The site on this target, an Rrf2 family transcriptional regulator from an unclassified Candidatus Omnitrophota bacterium, asks one antibody to solve three chemical problems at once. A loop exposes a tryptophan, prolines and a histidine, which call for flat, greasy partners. Beside it, strands offer arginines among methionine, leucine and valine, so charge and hydrophobic contact must be paired closely. On the other flank, a helix mixes glutamates with a lysine, so a charge that pleases one residue may trouble its neighbor. All structures and outcomes below come from a prediction model, not from experiment, and real binding may differ.

Target sequence: MRISAKIDYACRALLELSLHWPNHAPLQINTIAQNRQIPHKFLTQILIHLKQLGYVRSMRGKSGGYLLVRAPRNINLREVVQSFSDTGNDYDTKQKNKTDTFTSIWQEIEEETFKAMQSMTFEEIIKRESALHNVAMFAI

Starting Fv, VH and VL: VH: DVQLQESGPSLVKPSQTLSLTCSVTGDSITSSVLSWIRKFPGNRLEYMGFVKWDGKIYYNPSLKSRISITRDTSKNQYYLDLNSVTTEDTATYYCANGGLEYWGQGTLVTVSA VL: DIVLTQSPATLSVTPGNSVSLSCRASQSIDFVLHWYQQKSHESPRLLIKYADIRLSGIPSRFSGSGSGTDFTLSINSVETEDFGMYFCQQSLTANPTFGGGTKLEIK

In silico complex, binder last:
Amino acid sequence: MRISAKIDYACRALLELSLHWPNHAPLQINTIAQNRQIPHKFLTQILIHLKQLGYVRSMRGKSGGYLLVRAPRNINLREVVQSFSDTGNDYDTKQKNKTDTFTSIWQEIEEETFKAMQSMTFEEIIKRESALHNVAMFAI
Amino acid sequence: DVQLQESGPSLVKPSQTLSLTCSVTGDSITSSVLSWIRKFPGNRLEYMGFVKWDGKIYYNPSLKSRISITRDTSKNQYYLDLNSVTTEDTATYYCANGGLEYWGQGTLVTVSA
Amino acid sequence: DIVLTQSPATLSVTPGNSVSLSCRASQSIDFVLHWYQQKSHESPRLLIKYADIRLSGIPSRFSGSGSGTDFTLSINSVETEDFGMYFCQQSLTANPTFGGGTKLEIK
């Protein structure tokens, strides 16, 4: 499976929002961009899309920004990848009810990949982020 | 599948420390946020504070000199200590996740001589 | 601190009728207002978050609206299981606060 830059940046934005959860103050776009190395033009588009999908809400004004409105434990990679994919239907090769052996094999592999993504919540991603950071800080 | 359960004494004497435990089953607390909330007689709710996965805490200013919220990830437990209690600390105490989506069943603590 | 004033304190309703519960904030909290139900001998239950987002598993007869300082929880066609206490809560500020509650009781 290929992960587009848009999907990668969406995951990075969601990670930064999740790290500030439970949010009491909105998180500014500049902070998200700087902390996660996301180009501003992509981040603006991504945040608009995340808002349309119900992951975030925006607050206006000088002290405004974005709030995560879904708990990190209730957001997983499967839904994020699916929400940001321009789904061209791959009807010919992978979704046919088939007598062909490889159609069945590819469907099984695809389902295992989606199953793994579904178990990868942003709460679990925070845990992995914290473990990686703590090892770098205290391994010395 | 995640469950929260409060435990501790139901009766505490004035001036003592109230100590409660929130036991978590069904998930690890290493990446979680846990809140403590209490409900007084008369149906008034008070947010007491939280602890995050990175150890950052928040305490309600009205309790700040008396409250401590800690955790032990090896036991999968969170703790509430409230010092120097008075009869006005009589309440039902709840633990809940950071978004207050999941609550324990609550434990009534009475402060009485 | 932000004070949340809930009204009325008690609301008597015949099952099947619709009701609206009010929560007013002492200053703007934008959309950061949450609604809880608490029945006798139960823990609070989050119904609506961020003014108008109904949680999964909450019946569609519950809905939230409002922004700024004025918020409403609506219950269309109240059922006998809906009687109990309702609380609003803001989490915009560092000190989250709850309203005093509205008791919904059978008329």
């Amino acid at each position: 499976m290929r992960i587009s830059a848009k999907i990668d940046y969406a995951c990075r934005a969601l990670l930064e929002l999740s790290l500030h959860w439970p949010n009491h103050a909105p998180l500014q776009i500049n902070t998200i961009a700087q902390n996660r190395q996301i180009p501003h033009k992509f981040l603006t588009q991504i945040l608009i899309h995340l808002k349309q999908l119900g992951y975030v809400r925006s607050m206006r004004g000088k002290s405004g920004g974005y709030l995560l409105v879904r708990a990190p434990r209730n957001i997983n990679l499967r839904e994020v990848v699916q929400s940001f994919s321009d789904t061209g239907n791959d009807y010919d090769t992978k979704q046919k009810n088939k007598t062909d052996t490889f159609t069945s094999i590819w469907q099984e592999i695809e389902e295992e990949t989606f199953k793994a993504m579904q178990s990868m919540t942003f709460e679990e991603i925070i845990k992995r982020e914290s473990a990686l950071h703590n090892v770098a800080m205290f391994a010395i | 599948d995640v469950q929260l359960q409060e435990s501790g004494p139901s009766l505490v004497k004035p001036s003592q420390t109230l100590s409660l435990t929130c036991s978590v089953t069904g998930d690890s607390i290493t990446s979680s946020v846990l809140s403590w909330i209490r409900k007084f007689p008369g149906n008034r709710l008070e947010y007491m504070g939280f602890v995050k996965w990175d150890g950052k805490i928040y305490y309600n200013p009205s309790l700040k000199s008396r409250i401590s919220i800690t955790r032990d990830t090896s036991k999968n437990q969170y703790y509430l200590d409230l010092n120097s209690v008075t009869t006005e600390d009589t309440a039902t105490y709840y633990c809940a996740n950071g978004g207050l989506e999941y609550w324990g069943q609550g434990t009534l603590v009475t402060v009485s001589a | 601190d932000i004070v949340l004033t809930q009204s009325p304190a008690t609301l008597s309703v015949t099952p099947g009728n619709s009701v609206s519960l009010s929560c007013r904030a002492s200053q703007s909290i934008d959309f950061v207002l949450h609604w809880y139900q608490q029945k006798s001998h139960e823990s609070p239950r989050l119904l609506i978050k961020y003014a108008d987002i109904r949680l999964s598993g909450i019946p569609s007869r519950f809905s939230g609206s409002g922004s700024g300082t004025d918020f409403t929880l609506s219950i269309n066609s109240v059922e006998t299981e809906d009687f109990g206490m309702y609380f609003c809560q803001q989490s915009l500020t560092a000190n989250p606060t709850f309203g005093g509650g509205t008791k919904l009781e059978i008329k």

Residues are numbered sequentially along each chain. Binder residues carry the label VH or VL; all others belong to the target.

In the starting model, VH covered the tryptophan loop and the helix. VH Val33 lay against Trp21 and Pro22, VH Trp53 against Leu19 and Ile126, and VH Ser31 and Ser32 hydrogen-bonded near Glu123. VL covered the strands: VL Phe31 and Leu92 met Met59, VL Asp52 formed a salt bridge with Arg57, and VL Tyr50 and Ile53 rested on Val69.

## Mutant 1

The first mutant combined VH G98L in CDR-H3 with VL D30Y in CDR-L1 and S91T/L92V in CDR-L3. It was expected to be a far weaker binder, so the parent sequence stayed as it was. In the parent, VH Gly98 only grazed Trp21 and Pro22, VL Asp30 and Leu92 lay against Met59, and the backbone of VL Ser91 hydrogen-bonded to His24. The model gave no trustworthy placement for the mutant, so its new contacts cannot be read. Extra bulk at VL 30 may have crowded the Met59 region, but the mutations were not separated.

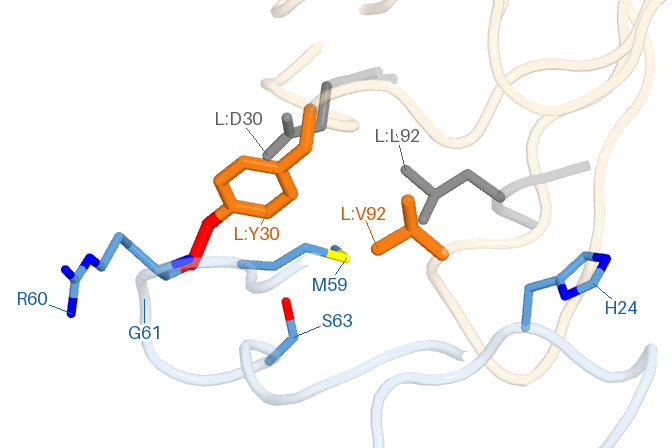
Close-up of VL D30Y and L92V, with the old side chains in gray, the new ones in orange and target residues including His24 and Met59 in blue. Throughout, dashed lines are the polar contacts of just the one model drawn; only those that persist from model to model count as bonds in the text.

## Mutant 2

Next came VH S31G in CDR-H1 and L100D in CDR-H3, with VL L55V in CDR-L2 and N95H in CDR-L3. Predicted binding was improved, and this mutant became the parent sequence. The gain came despite a local loss: the VH Ser31 side chain had hydrogen-bonded to the backbone of Glu123 and rested on Glu123 and Lys127, whereas Gly31 merely skimmed the helix. The other three positions had no steady target contact before or after. Elsewhere, the VH Trp53 side chain gained a hydrogen bond to the backbone of Leu19 and VL Ala94 settled against His24, while VH Tyr102 lost its hydrogen bond to Arg73. The new contacts may have outweighed the lost ones, but which mutation brought them is unknown.

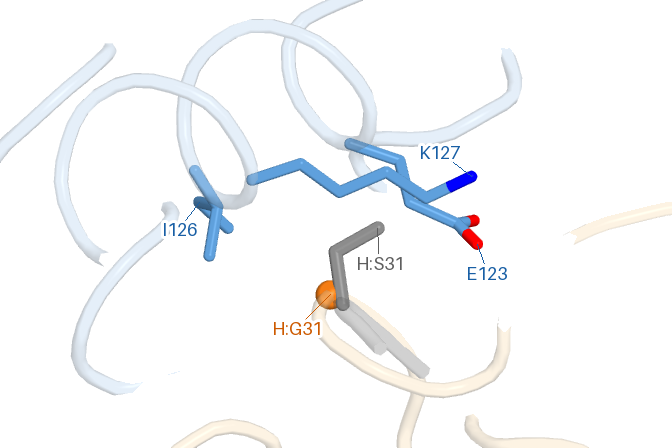
Close-up of VH S31G, with target residues Glu123, Ile126 and Lys127.

## Mutant 3

This mutant carried VH D27S in CDR-H1 and F50Y in CDR-H2, plus VL D52Y in CDR-L2 and L92A in CDR-L3. It was strongly disfavored by the calculation, and the parent sequence was kept. In that parent, VH Asp27 formed a salt bridge with Lys127 although it also sat near the like-charged Glu123. VH Phe50 touched Pro22, VL Asp52 paired with Arg57, and VL Leu92 covered Met59. No reliable pose emerged for the mutant. Tyrosine at VL 52 carries no negative charge to pair with Arg57, which may be part of the cost.

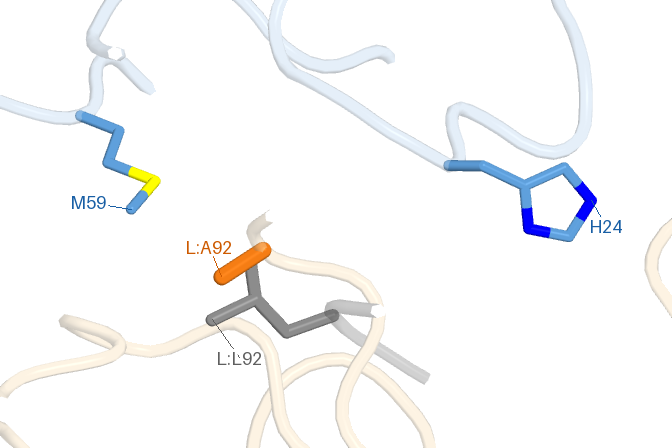
Close-up of VL L92A, with target residues His24 and Met59.

## Mutant 4

Here a single mutation, VH V33Y in CDR-H1, was tried. Predicted affinity was about the same, and the parent sequence was not replaced. Val33 had rested on Trp21 and Pro22. Tyr33 stayed on both and added a hydrogen bond to Trp21, while VL Ala94 lost its contact with His24. That trade may explain the even result: an aromatic, polar-tipped side chain fitted this patch, but brought no net advantage by itself.

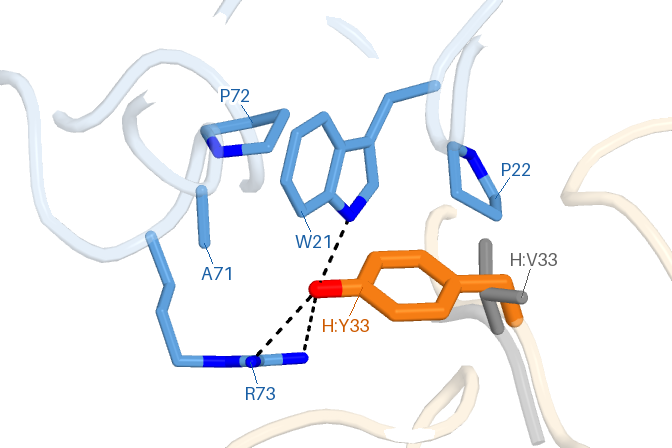
Close-up of VH V33Y, with target residues including Trp21, Pro22 and Arg73.

## Mutant 5

VH D27N and F50Y were joined by VL Y50D in CDR-L2 and S91T in CDR-L3. Computed binding went down sharply, leaving the parent sequence in place. VL Tyr50 had rested on Val69 while its backbone hydrogen-bonded to Arg57. VH Asp27 had its salt bridge to Lys127, VH Phe50 touched Pro22, and VL Ser91 just reached His24. The mutant's pose was too uncertain to interpret. A charged aspartate is a poor substitute for tyrosine beside a valine, a plausible contributor among four simultaneous mutations.

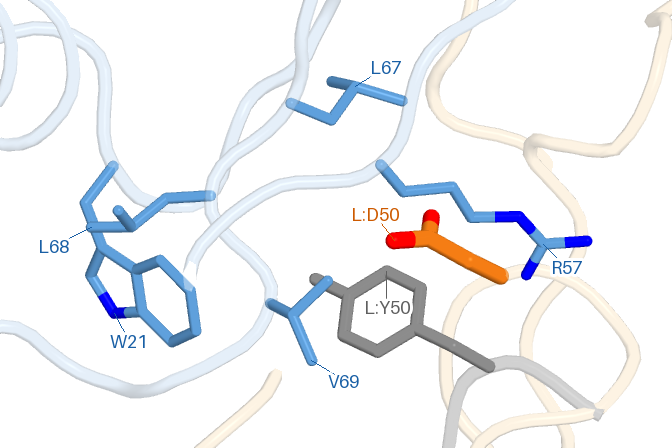
Close-up of VL Y50D, with target residues including Arg57, Leu68 and Val69.

## Mutant 6

This mutant joined VH S32R in CDR-H1 and G98D/E101S in CDR-H3 to VL L92R in CDR-L3. It was expected to be a weaker binder, and the parent sequence was retained. VH Ser32 had hydrogen-bonded to Glu123; Arg32 instead lay against Arg73, placing two positive charges together. VH Asp98 brushed Arg73 where Gly98 had brushed Trp21, and VH Ser101 lost the hydrogen bond that Glu101 had made to Asn74. VL Arg92 kept contact with Met59, and its side chain hydrogen-bonded to the backbone of His24. Repulsion between VH Arg32 and Arg73 is a likely, though unproven, penalty.

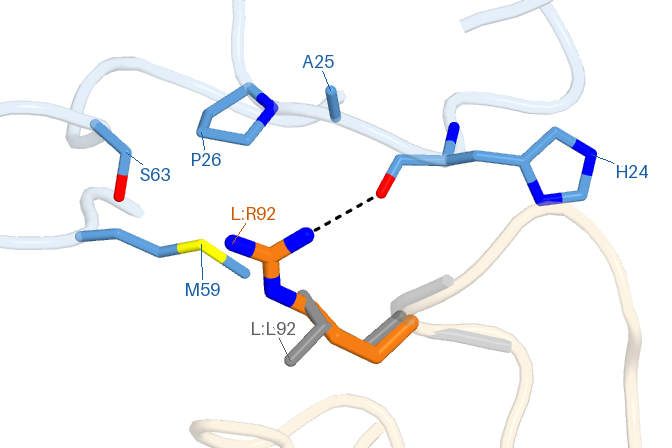
Close-up of VL L92R, with target residues including His24 and Met59.

## Mutant 7

VH V33Y returned, now with D54N in CDR-H2, G99V in CDR-H3 and VL A94P in CDR-L3. The calculation favored this mutant, which became the new parent sequence. VH Tyr33 rested on Pro22, though no longer clearly on Trp21. VH residue 54 had no steady contact in either form, and residue 99 only grazed Trp21 in both. VL Pro94 touched His24 more lightly than Ala94 had. VH Ser32 exchanged its hydrogen bond with Glu123 for one with Arg73, and the VL Ser91 backbone regained its hydrogen bond to His24. Since V33Y alone had changed little, the gain probably depended on the other mutations or on the combination.

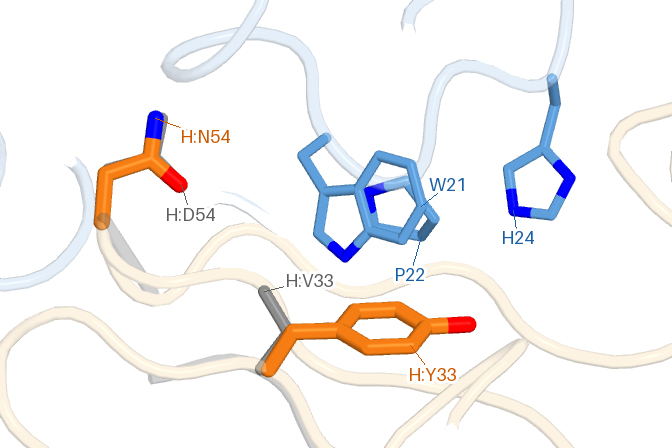
Close-up of VH V33Y and D54N, with target residues Trp21, Pro22 and His24.

## Mutant 8

VH D27G was combined with VL Y50S in CDR-L2 and S91M/P96V in CDR-L3. Predicted affinity was much lower, and the parent sequence carried on. The parent had VH Asp27 paired with Lys127, VL Tyr50 resting on Val69, the VL Ser91 backbone hydrogen-bonded to His24, and VL Pro96 lightly touching that histidine. The mutant could not be placed with confidence. Serine at VL 50 offers much less surface to cover Val69, which may have contributed.

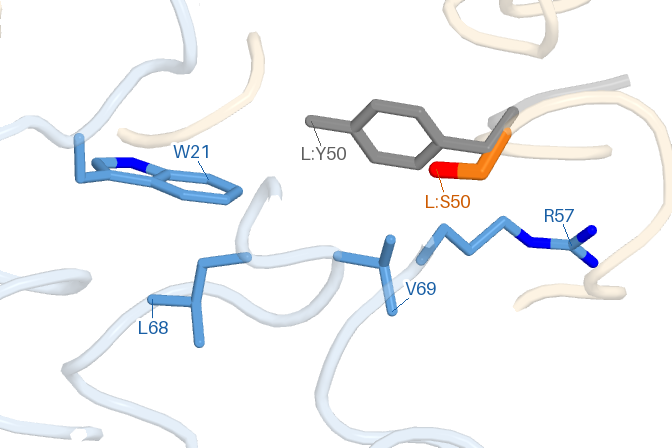
Close-up of VL Y50S, with target residues including Arg57 and Val69.

## Mutant 9

VH Y102V in CDR-H3 was tested with VL D30W/F31S in CDR-L1 and I53T in CDR-L2. This was predicted to be a far weaker binder and was not carried forward. VH Tyr102 had lain against Arg73, VL Asp30 against Met59, VL Phe31 across Arg57, Met59 and Leu67, and VL Ile53 against Arg57 and Val69. Again, no dependable pose was available. Replacing phenylalanine with small, polar serine probably sacrificed hydrophobic cover, though three other contact residues changed too.

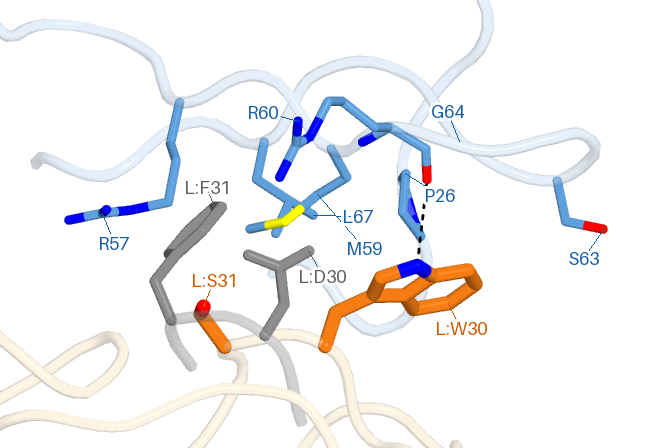
Close-up of VL D30W and F31S, with target residues including Arg57, Met59 and Leu67.

## Mutant 10

VH Y58F, a single mutation in CDR-H2, removed one hydroxyl group. Predicted binding was essentially unchanged, and the parent sequence stayed. Neither Tyr58 nor Phe58 had a steady target contact, so the hydroxyl probably had no important partner on the target.

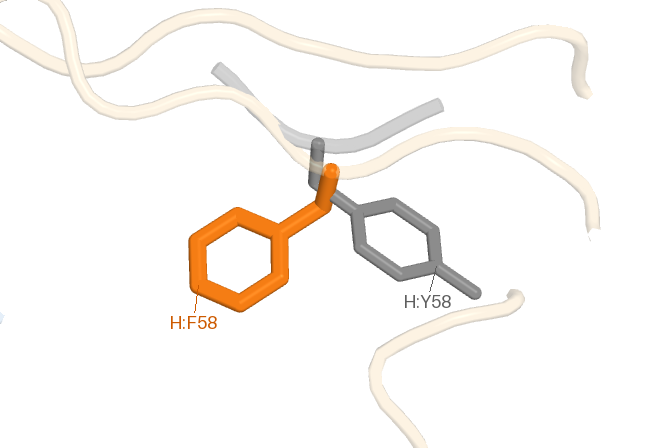
Close-up of VH Y58F, with no target residue near enough to be drawn.

## Mutant 11

VH S28R in CDR-H1 and Y102H in CDR-H3 were paired with VL K49P in the framework and Y50N in CDR-L2. Computed binding fell steeply, and the parent sequence was kept. The whole pose shifted. The VL Lys49 side chain had hydrogen-bonded to the backbone of Val69; Pro49 lay on Trp21 instead. VL Asn50 kept the backbone hydrogen bond to Arg57 but lost contact with Val69. VH Arg28 and His102 had no steady contact, and VH Ser32 and Asn97 lost their hydrogen bonds to Arg73. A new salt bridge from VH Glu101 to Arg73 did not compensate. Proline has no side-chain amine to replace lysine's hydrogen bond, one likely loss among several.

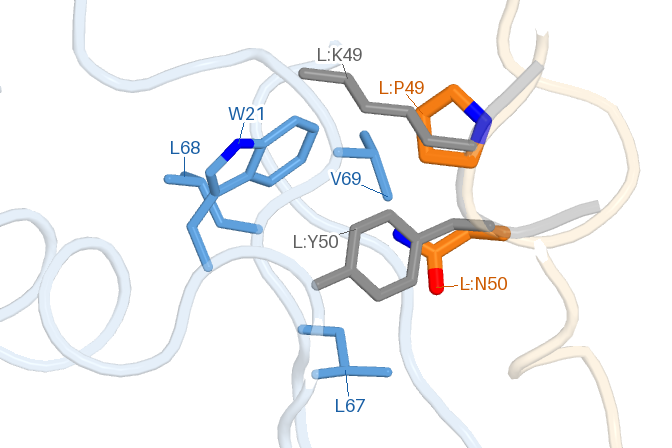
Close-up of VL Y50N and K49P, with the old binder laid onto the new pose and target residues including Trp21 and Val69.

## Mutant 12

VH G98D in CDR-H3 was now tried alone. Predicted binding was improved, and the mutant became the parent sequence. Neither Gly98 nor Asp98 had a steady target contact. Elsewhere, VH Phe50 moved onto Pro22 and VH Trp53 onto Glu129, while VH Asp27 came near the like-charged Glu124. VH Thr30 left Lys127, and the VL Ser91 backbone lost its hydrogen bond to His24. The mutation itself earned the gain here, but these mixed contacts do not clearly explain how.

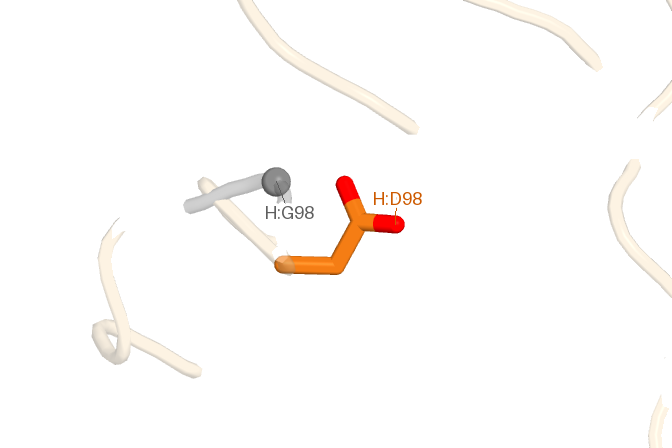
Close-up of VH G98D, with no target residue near enough to be drawn.

## Mutant 13

VH Y33W, another single mutation, enlarged the aromatic side chain in CDR-H1. It was expected to be a weaker binder, so the parent sequence remained. Trp33 stayed on Trp21 and Pro22 and also reached Pro72. Meanwhile VH Trp53 lost its contact with Glu129, although the VL Ser91 backbone regained its hydrogen bond to His24. The larger side chain may have disturbed the surrounding fit.

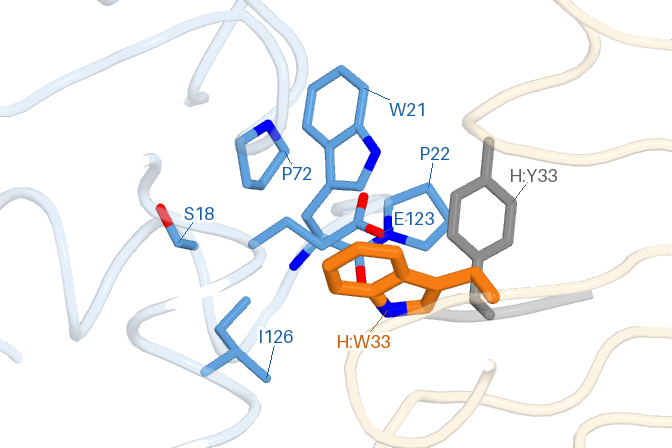
Close-up of VH Y33W, with target residues including Trp21, Pro22 and Pro72.

## Mutant 14

VH Y33L was combined with VL F31P in CDR-L1, I53A in CDR-L2 and T93A in CDR-L3. The calculation disfavored it heavily, and the parent sequence was unchanged. VH Leu33 kept Pro22 but lost Trp21. VL Pro31 still touched Arg57, Met59 and Leu67, whereas VL Ala53 lost Val69 and barely reached Arg57. VL Ala93 and Ser91 gained backbone hydrogen bonds to His24, but VH Asp27 lost its salt bridge with Lys127 and VH Phe50 left Pro22. Lost hydrophobic and charged contacts probably outweighed the new hydrogen bonds.

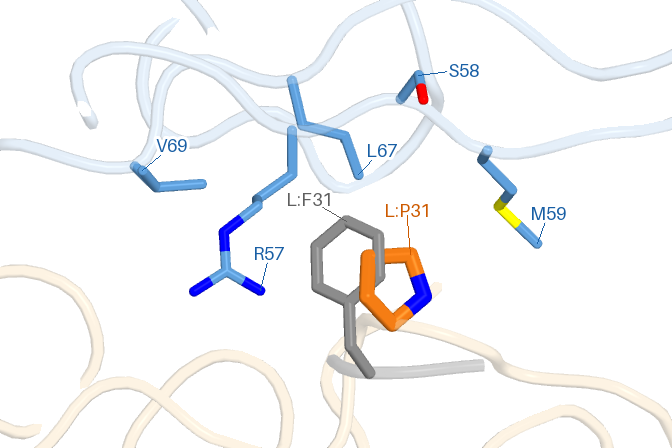
Close-up of VL F31P, with target residues including Arg57, Met59 and Leu67.

## The final design

The overall best was the mutant that added VH G98D, predicted to be a far stronger binder than the starting Fv.

Final Fv, VH and VL: VH: DVQLQESGPSLVKPSQTLSLTCSVTGDSITGSYLSWIRKFPGNRLEYMGFVKWNGKIYYNPSLKSRISITRDTSKNQYYLDLNSVTTEDTATYYCANDVDEYWGQGTLVTVSA VL: DIVLTQSPATLSVTPGNSVSLSCRASQSIDFVLHWYQQKSHESPRLLIKYADIRVSGIPSRFSGSGSGTDFTLSINSVETEDFGMYFCQQSLTPHPTFGGGTKLEIK

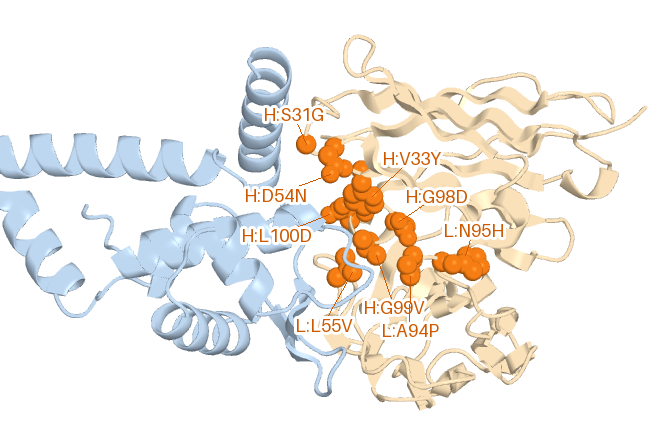
The whole final complex, with the target in pale blue, the binder in pale orange and the side chains that differ from the start as orange spheres.

## What this target wants from a binder

Against Trp21 and Pro22, the predictions favor a mid-sized aromatic at VH 33. Tyrosine matched valine when tested alone and served in the final design, while tryptophan was worse; leucine failed only in company. Nearby, VH Phe50 and Trp53 supply further aromatic surface, and VH Asp100 adds a modelled hydrogen bond to Trp21.

Over the strands, the predictions favor keeping hydrophobic side chains at VL 31, 50, 53 and 92, and an acid at VL 52 to pair with Arg57. Small or polar replacements at these positions appeared in losing mutants, but always alongside other mutations, so no single position is proven essential. The same doubt applies to VH Asp27, whose salt bridge with Lys127 seems worth its closeness to the glutamates.

Near Arg73, small polar VH Ser32 and aromatic VH Tyr102 look suitable, and added positive charge is best avoided. Finally, a residue need not touch the target to matter: VH G98D alone improved the prediction, while VH Y58F alone did nothing noticeable. Such positions are best tested one mutation at a time.